A binder for this site on the WGR domain-containing protein of a Chloroflexota bacterium has to satisfy two kinds of chemistry at once. The target's helices expose aliphatic side chains among acidic and basic ones, and covering the former risks stripping water from the latter without offering them a partner.

The target sequence is: MSTNSLVAYLSNDGTVTTSYVHWDGNTTSVGWTLLEHYNTAEKAKELATTLGYASSLYETIEKSHADRANTDEAIVYENYLDFEDYIRESSFLEYVYIWVEHRNEWQVATWEHTKLDTISDEGLEFRYDWNGFGKLTDVFTNEAVEAIKRFRDIADKGNTDYIGYAEELEAGILKYAIEETTYA

The starting design, a helical minibinder of 70 residues, is: HNEYEIGIARLQRFVAALRRSQEENRALYARYQDAGDDDYAKDARERDEDYQEMIEILLALIEQLEEQAQ

All structures and binding outcomes described here come from calculation, and none from experiment. Each trial modifies the working design, the best one so far. Positions up to 70 belong to the binder, and every target residue named is numbered above 100.

## Trial 1: positions 10, 14 and 25

The replacements are R to K at position 10, F to A at position 14 and N to S at position 25. R10 forms salt bridges with target D138 and E180 and hydrogen bonds with T137 and the Y176 backbone. F14 rests against D138, T141 and N142, while N25 has no lasting contact.

Predicted binding is essentially unchanged, and the starting design stays. K10 keeps all those partners except E180, A14 only grazes the target, and binder L11 gains target I173, which may offset the losses.

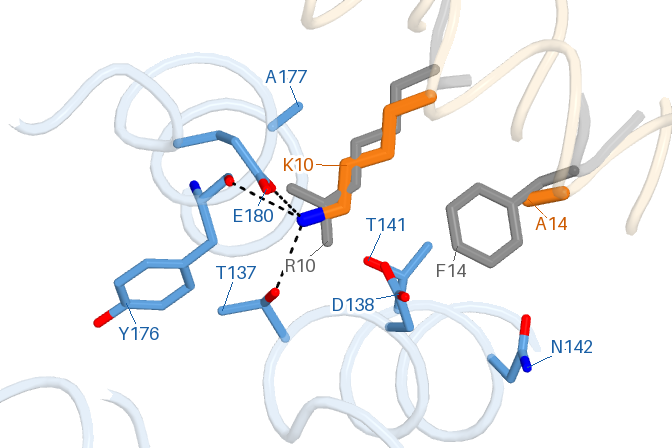
R to K at position 10 and F to A at position 14 near target D138, T141 and E180, with old side chains gray, new ones orange and target residues blue. Dashes in these pictures mark polar contacts in a single prediction; the text goes by what most predictions agree on, which may be fewer bonds.

## Trial 2: positions 6 and 53

This trial pairs I to R at position 6 with E to G at position 53. I6 touches target T181, and E53 bridges to K149 but lies near the like-charged D153.

Predicted affinity rises, and both replacements enter the working design. R6 forms a salt bridge with target E180, while G53 scarcely reaches K149. The new ion pair, relief of repulsion from D153, or both may be responsible.

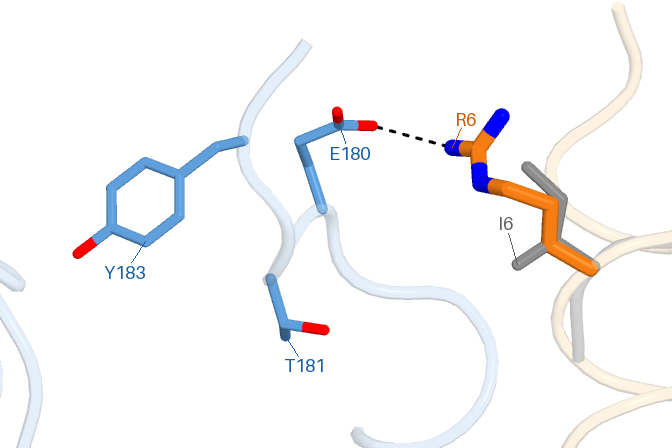
I to R at position 6, with target E180, T181 and Y183.

## Trial 3: positions 14, 57 and 65

The changes are F to T at position 14, I to D at position 57 and L to Y at position 65. F14 covers the target around T141, I57 meets V145, I148 and K149, and L65 meets L174 and I178.

The calculation strongly disfavors the variant and finds no reliable placement for it. Burying aspartate against aliphatic groups is plausibly costly, although any of the three could contribute.

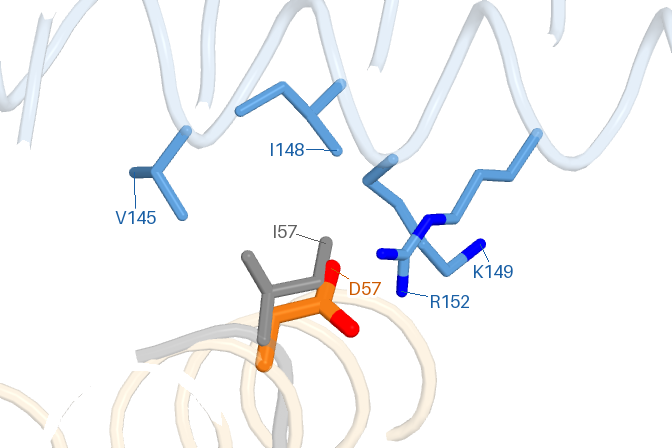
I to D at position 57, overlaid on the working design's pose beside target V145, I148 and K149.

## Trial 4: positions 7, 32 and 54

Here G to A at position 7 accompanies Y to L at position 32 and M to Q at position 54. G7 hardly reaches target A177 and I178, Y32 lies outside the interface, and M54 contacts V145, E146 and K149.

Predicted binding is improved, and all three are carried forward. A7 settles against A177 and I178, and Q54 retains V145 and E146. Binder R6 trades E180 for T181, and R10 rearranges its hydrogen bonds. The added methyl probably fills a small gap, while glutamine may suit the partly charged surroundings.

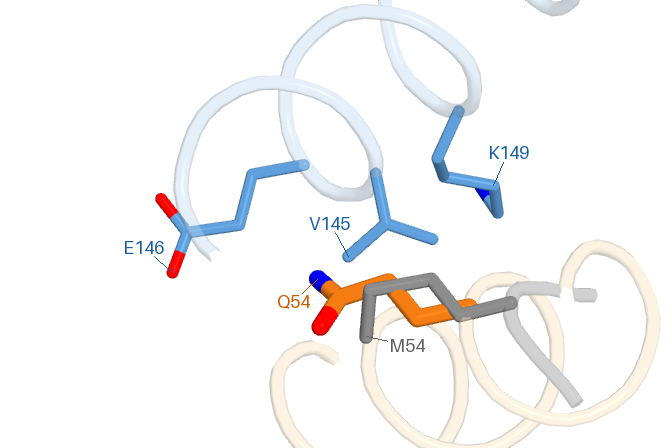
M to Q at position 54, with target V145, E146 and K149.

## Trial 5: positions 3, 10 and 13

The first helix receives E to K at position 3, R to K at position 10 and R to G at position 13. E3 touches target I178, and R13 has no stable partner. R10 now bridges D138 and E180, lies against A177, and hydrogen-bonds to T141 and the T137 backbone.

The predicted effect is about neutral, so nothing is kept. K3 retains I178 and adds a backbone hydrogen bond to T181. K10 preserves only the salt bridges, suggesting that charge is the main requirement there.

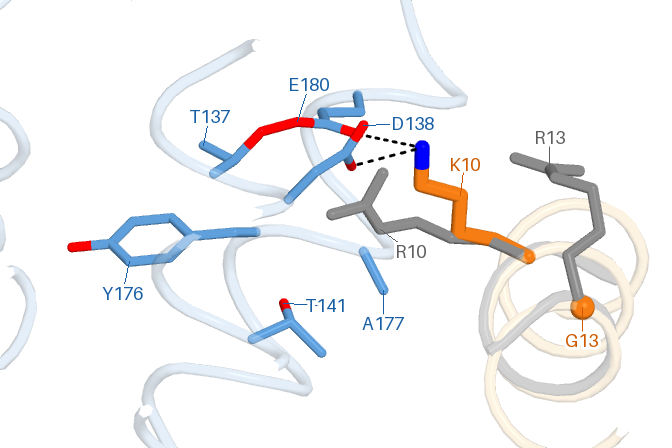
R to K at position 10 and R to G at position 13, with target D138, T141 and E180.

## Trial 6: positions 14 and 43

F to N at position 14 removes the ring from target D138, T141 and N142, while D to W at position 43 alters a residue with no regular contact.

Predicted affinity falls sharply. N14 hydrogen-bonds to N142, W43 reaches target K115, L124 and F126, and binder E3 loses I178. A hydrogen bond may be poor compensation for the ring, or tryptophan may disturb the fit.

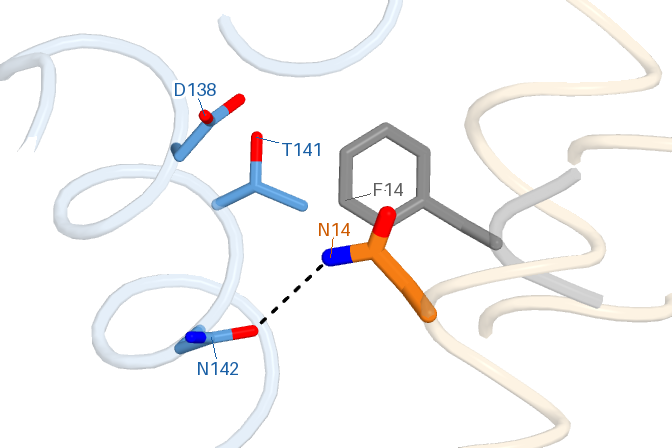
F to N at position 14, with target D138, T141 and N142.

## Trial 7: positions 11, 54 and 61

The replacements are L to M at position 11, Q to Y at position 54 and L to K at position 61. L11 touches target A177, Q54 touches V145 and E146, and L61 sits against E170, I173 and L174.

The variant is a much poorer predicted binder, with no dependable pose. Despite the nearby E170, lysine may be ill suited to the nonpolar I173 and L174, though its effect is not isolated.

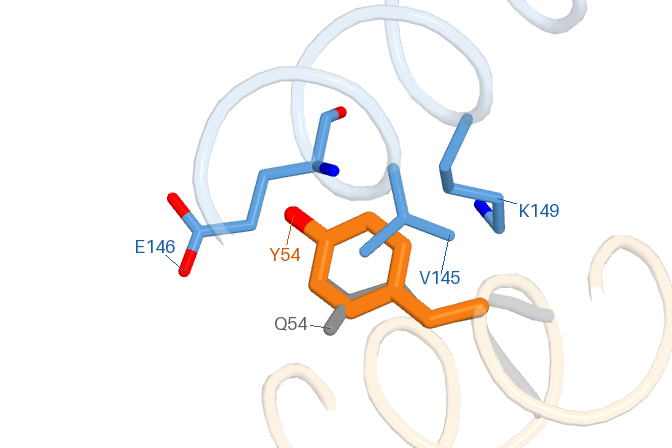
Q to Y at position 54, overlaid on the working design's pose beside target V145, E146 and K149.

## Trial 8: positions 10, 14 and 61

This trial combines R to M at position 10, F to L at position 14 and L to Q at position 61. The original residues respectively bridge target D138 and E180, cover T141 and N142, and meet I173 and L174.

Predicted binding is greatly reduced, and the bound arrangement is uncertain. Losing both the positive charge and a leucine's nonpolar surface probably weakens the contribution of each helix.

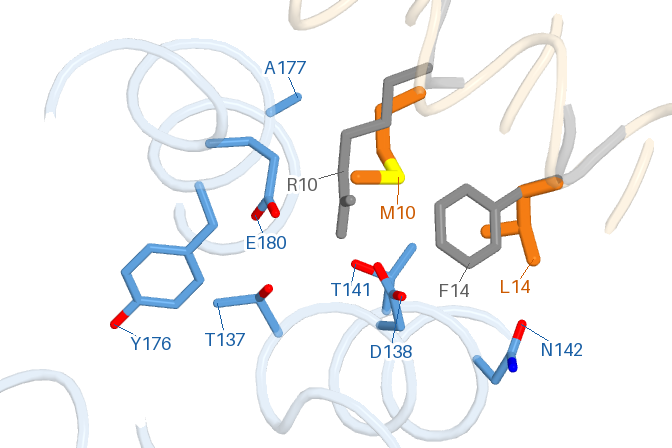
R to M at position 10 and F to L at position 14, overlaid on the working design's pose beside target D138, N142 and E180.

## Trial 9: positions 40, 50 and 57

The second helix receives Y to W at position 40, D to S at position 50 and I to K at position 57. Y40 has no persistent contact, D50 pairs with target K149, and I57 covers V145, I148 and K149.

The predicted effect is strongly negative, and no trustworthy complex emerges. One likely difficulty is placing a positive charge beside K149 while removing its acidic partner.

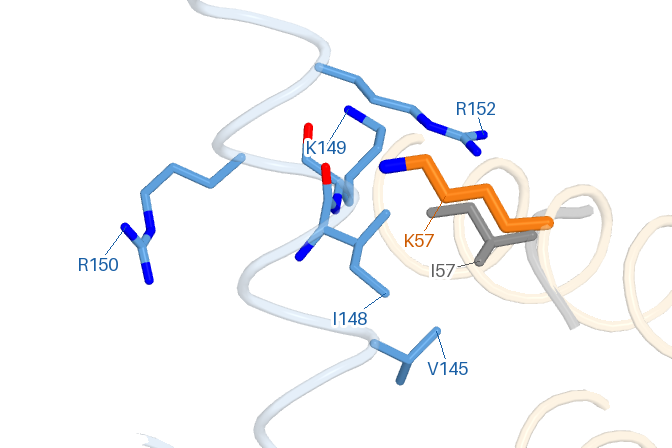
I to K at position 57, overlaid on the working design's pose beside target I148, K149 and R152.

## Trial 10: positions 8, 14 and 49

The changes are I to T at position 8, F to A at position 14 and E to R at position 49. I8 is off the interface, F14 covers target D138, T141 and N142, and E49 brushes K149.

Predicted affinity falls. A14 only skims N142 and R49 still brushes K149, while binder R10 and R47 gain contacts with target T137 and K115 respectively. Lost ring packing may matter, but alanine is tolerated in trial 1, so the accompanying replacements or the altered background probably contribute.

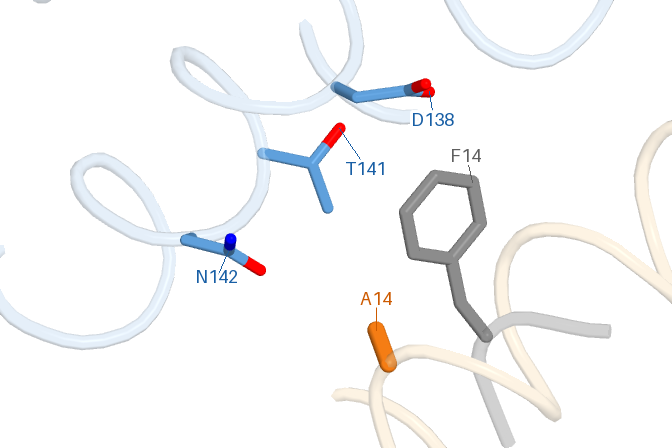
F to A at position 14, with target D138, T141 and N142.

## Trial 11: positions 11 and 57

Two isomers are exchanged, L to I at position 11 and I to L at position 57. L11 contacts target A177, and I57 contacts V145, I148 and K149.

The variant is heavily disfavored by the calculation. I11 keeps A177, but L57 loses K149 and binder Q54 loses E146. These modest shifts hardly explain so large an effect, although side-chain branching may matter.

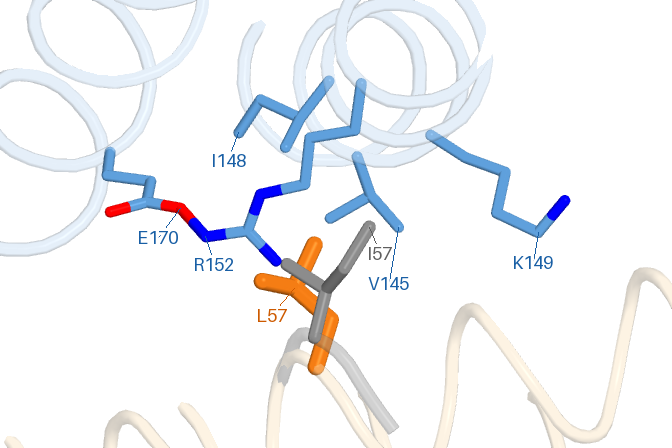
I to L at position 57, with target V145, I148 and K149.

## Trial 12: positions 3, 7 and 10

Here E to M at position 3 joins A to V at position 7 and R to A at position 10. E3 touches target I178, A7 touches A177 and I178, and R10 bridges D138 and E180.

Predicted binding is much reduced. M3 and V7 retain I178, but A10 loses steady contact, and neither V7 nor binder L11 rests on A177. The missing salt bridges are a likely cause, and valine may also push the helix outward.

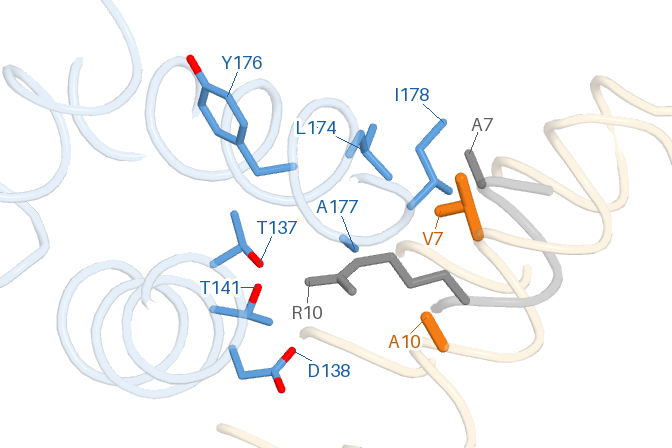
R to A at position 10 and A to V at position 7, with target D138, A177 and I178.

## Trial 13: positions 11 and 54

L to I at position 11, facing target A177, now comes with Q to A at position 54, facing V145 and E146.

Predicted affinity falls steeply. I11 still meets A177, whereas A54 barely reaches V145. Shortening position 54 may cost packing, but the isoleucine shared with trial 11 is also suspect, since β-branched residues suit helices less well than leucine.

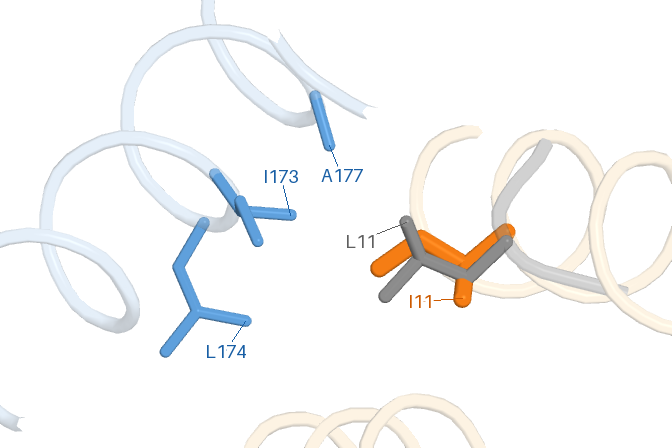
L to I at position 11, with target I173, L174 and A177.

## Trial 14: positions 6, 10 and 53

The replacements are R to Y at position 6, R to V at position 10 and G to V at position 53. R6 touches target T181, R10 pairs with D138 and E180, and G53 grazes K149.

The result is a far poorer predicted binder. Y6 keeps T181, V10 lies against A177 and E180, and V53 meets K149. Binder R13 takes up a bridge to E180, but apparently neither this nor the new packing makes up for the charge at position 10.

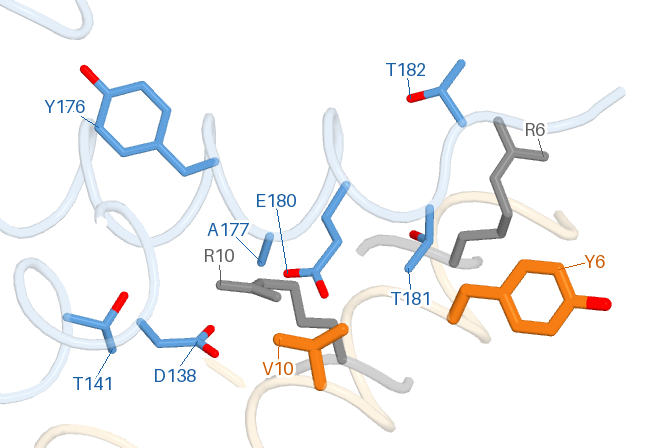
R to V at position 10 and R to Y at position 6, with target D138, E180 and T181.

## Trial 15: positions 31 and 40

R to K at position 31 and Y to D at position 40 alter residues without sustained target contact.

Predicted binding is about the same, and the working design stands. Neither new side chain engages the target, which probably explains the tolerance.

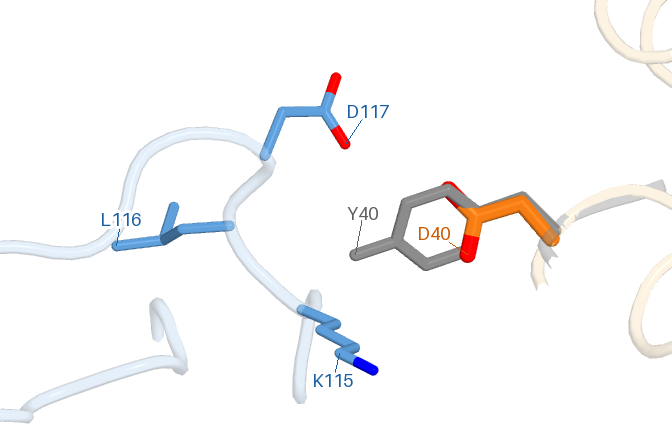
Y to D at position 40, with target K115, L116 and D117.

## Trial 16: positions 6 and 65

R to I at position 6 restores the starting residue, alongside L to F at position 65. R6 touches target T181, and L65 touches L174 and I178.

The predicted effect is markedly negative. I6 makes no lasting contact, while F65 keeps both partners. The ring may be too bulky, or the arginine's reach and charge may be missed.

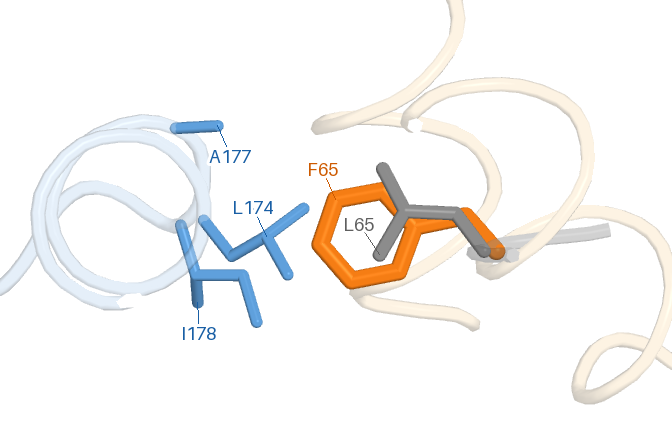
L to F at position 65, with target L174, A177 and I178.

## The resulting design

The best design is that of trial 4, a far better predicted binder than the start, with a confidently modelled interface. It carries R6 and G53 from trial 2, together with A7, L32 and Q54.

Its sequence is: HNEYERAIARLQRFVAALRRSQEENRALYARLQDAGDDDYAKDARERDEDYQGQIEILLALIEQLEEQAQ

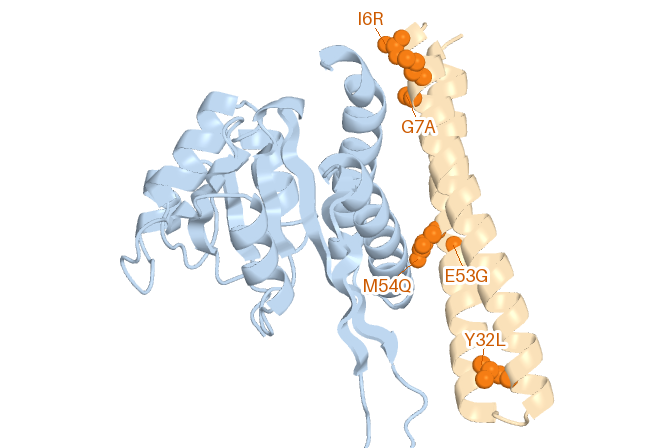
The final complex, with the target pale blue, the binder pale orange and side chains that differ from the start as orange spheres.

Because replacements always come in groups, preferences at single positions remain inferences. On the binder's first helix, the predictions favor arginine or lysine at position 10 between target D138 and E180, a small alanine at 7 and leucine at 11 against A177, and arginine at 6 near T181. Phenylalanine at 14 is the safest cover for T141 and N142, although alanine is tolerated once.

On the second helix, they favor aliphatic I57, L58, L61 and L65 along target V145, I148, I173, L174 and I178. Beside that strip, they favor D50 paired with target K149, glutamine at 54, and glycine over glutamate at 53 near target D153. The calculation disfavors variants that remove the charge at position 10, put polar or charged groups at 57 or 61, introduce β-branching at 7 or 11, or place an aromatic ring at 65.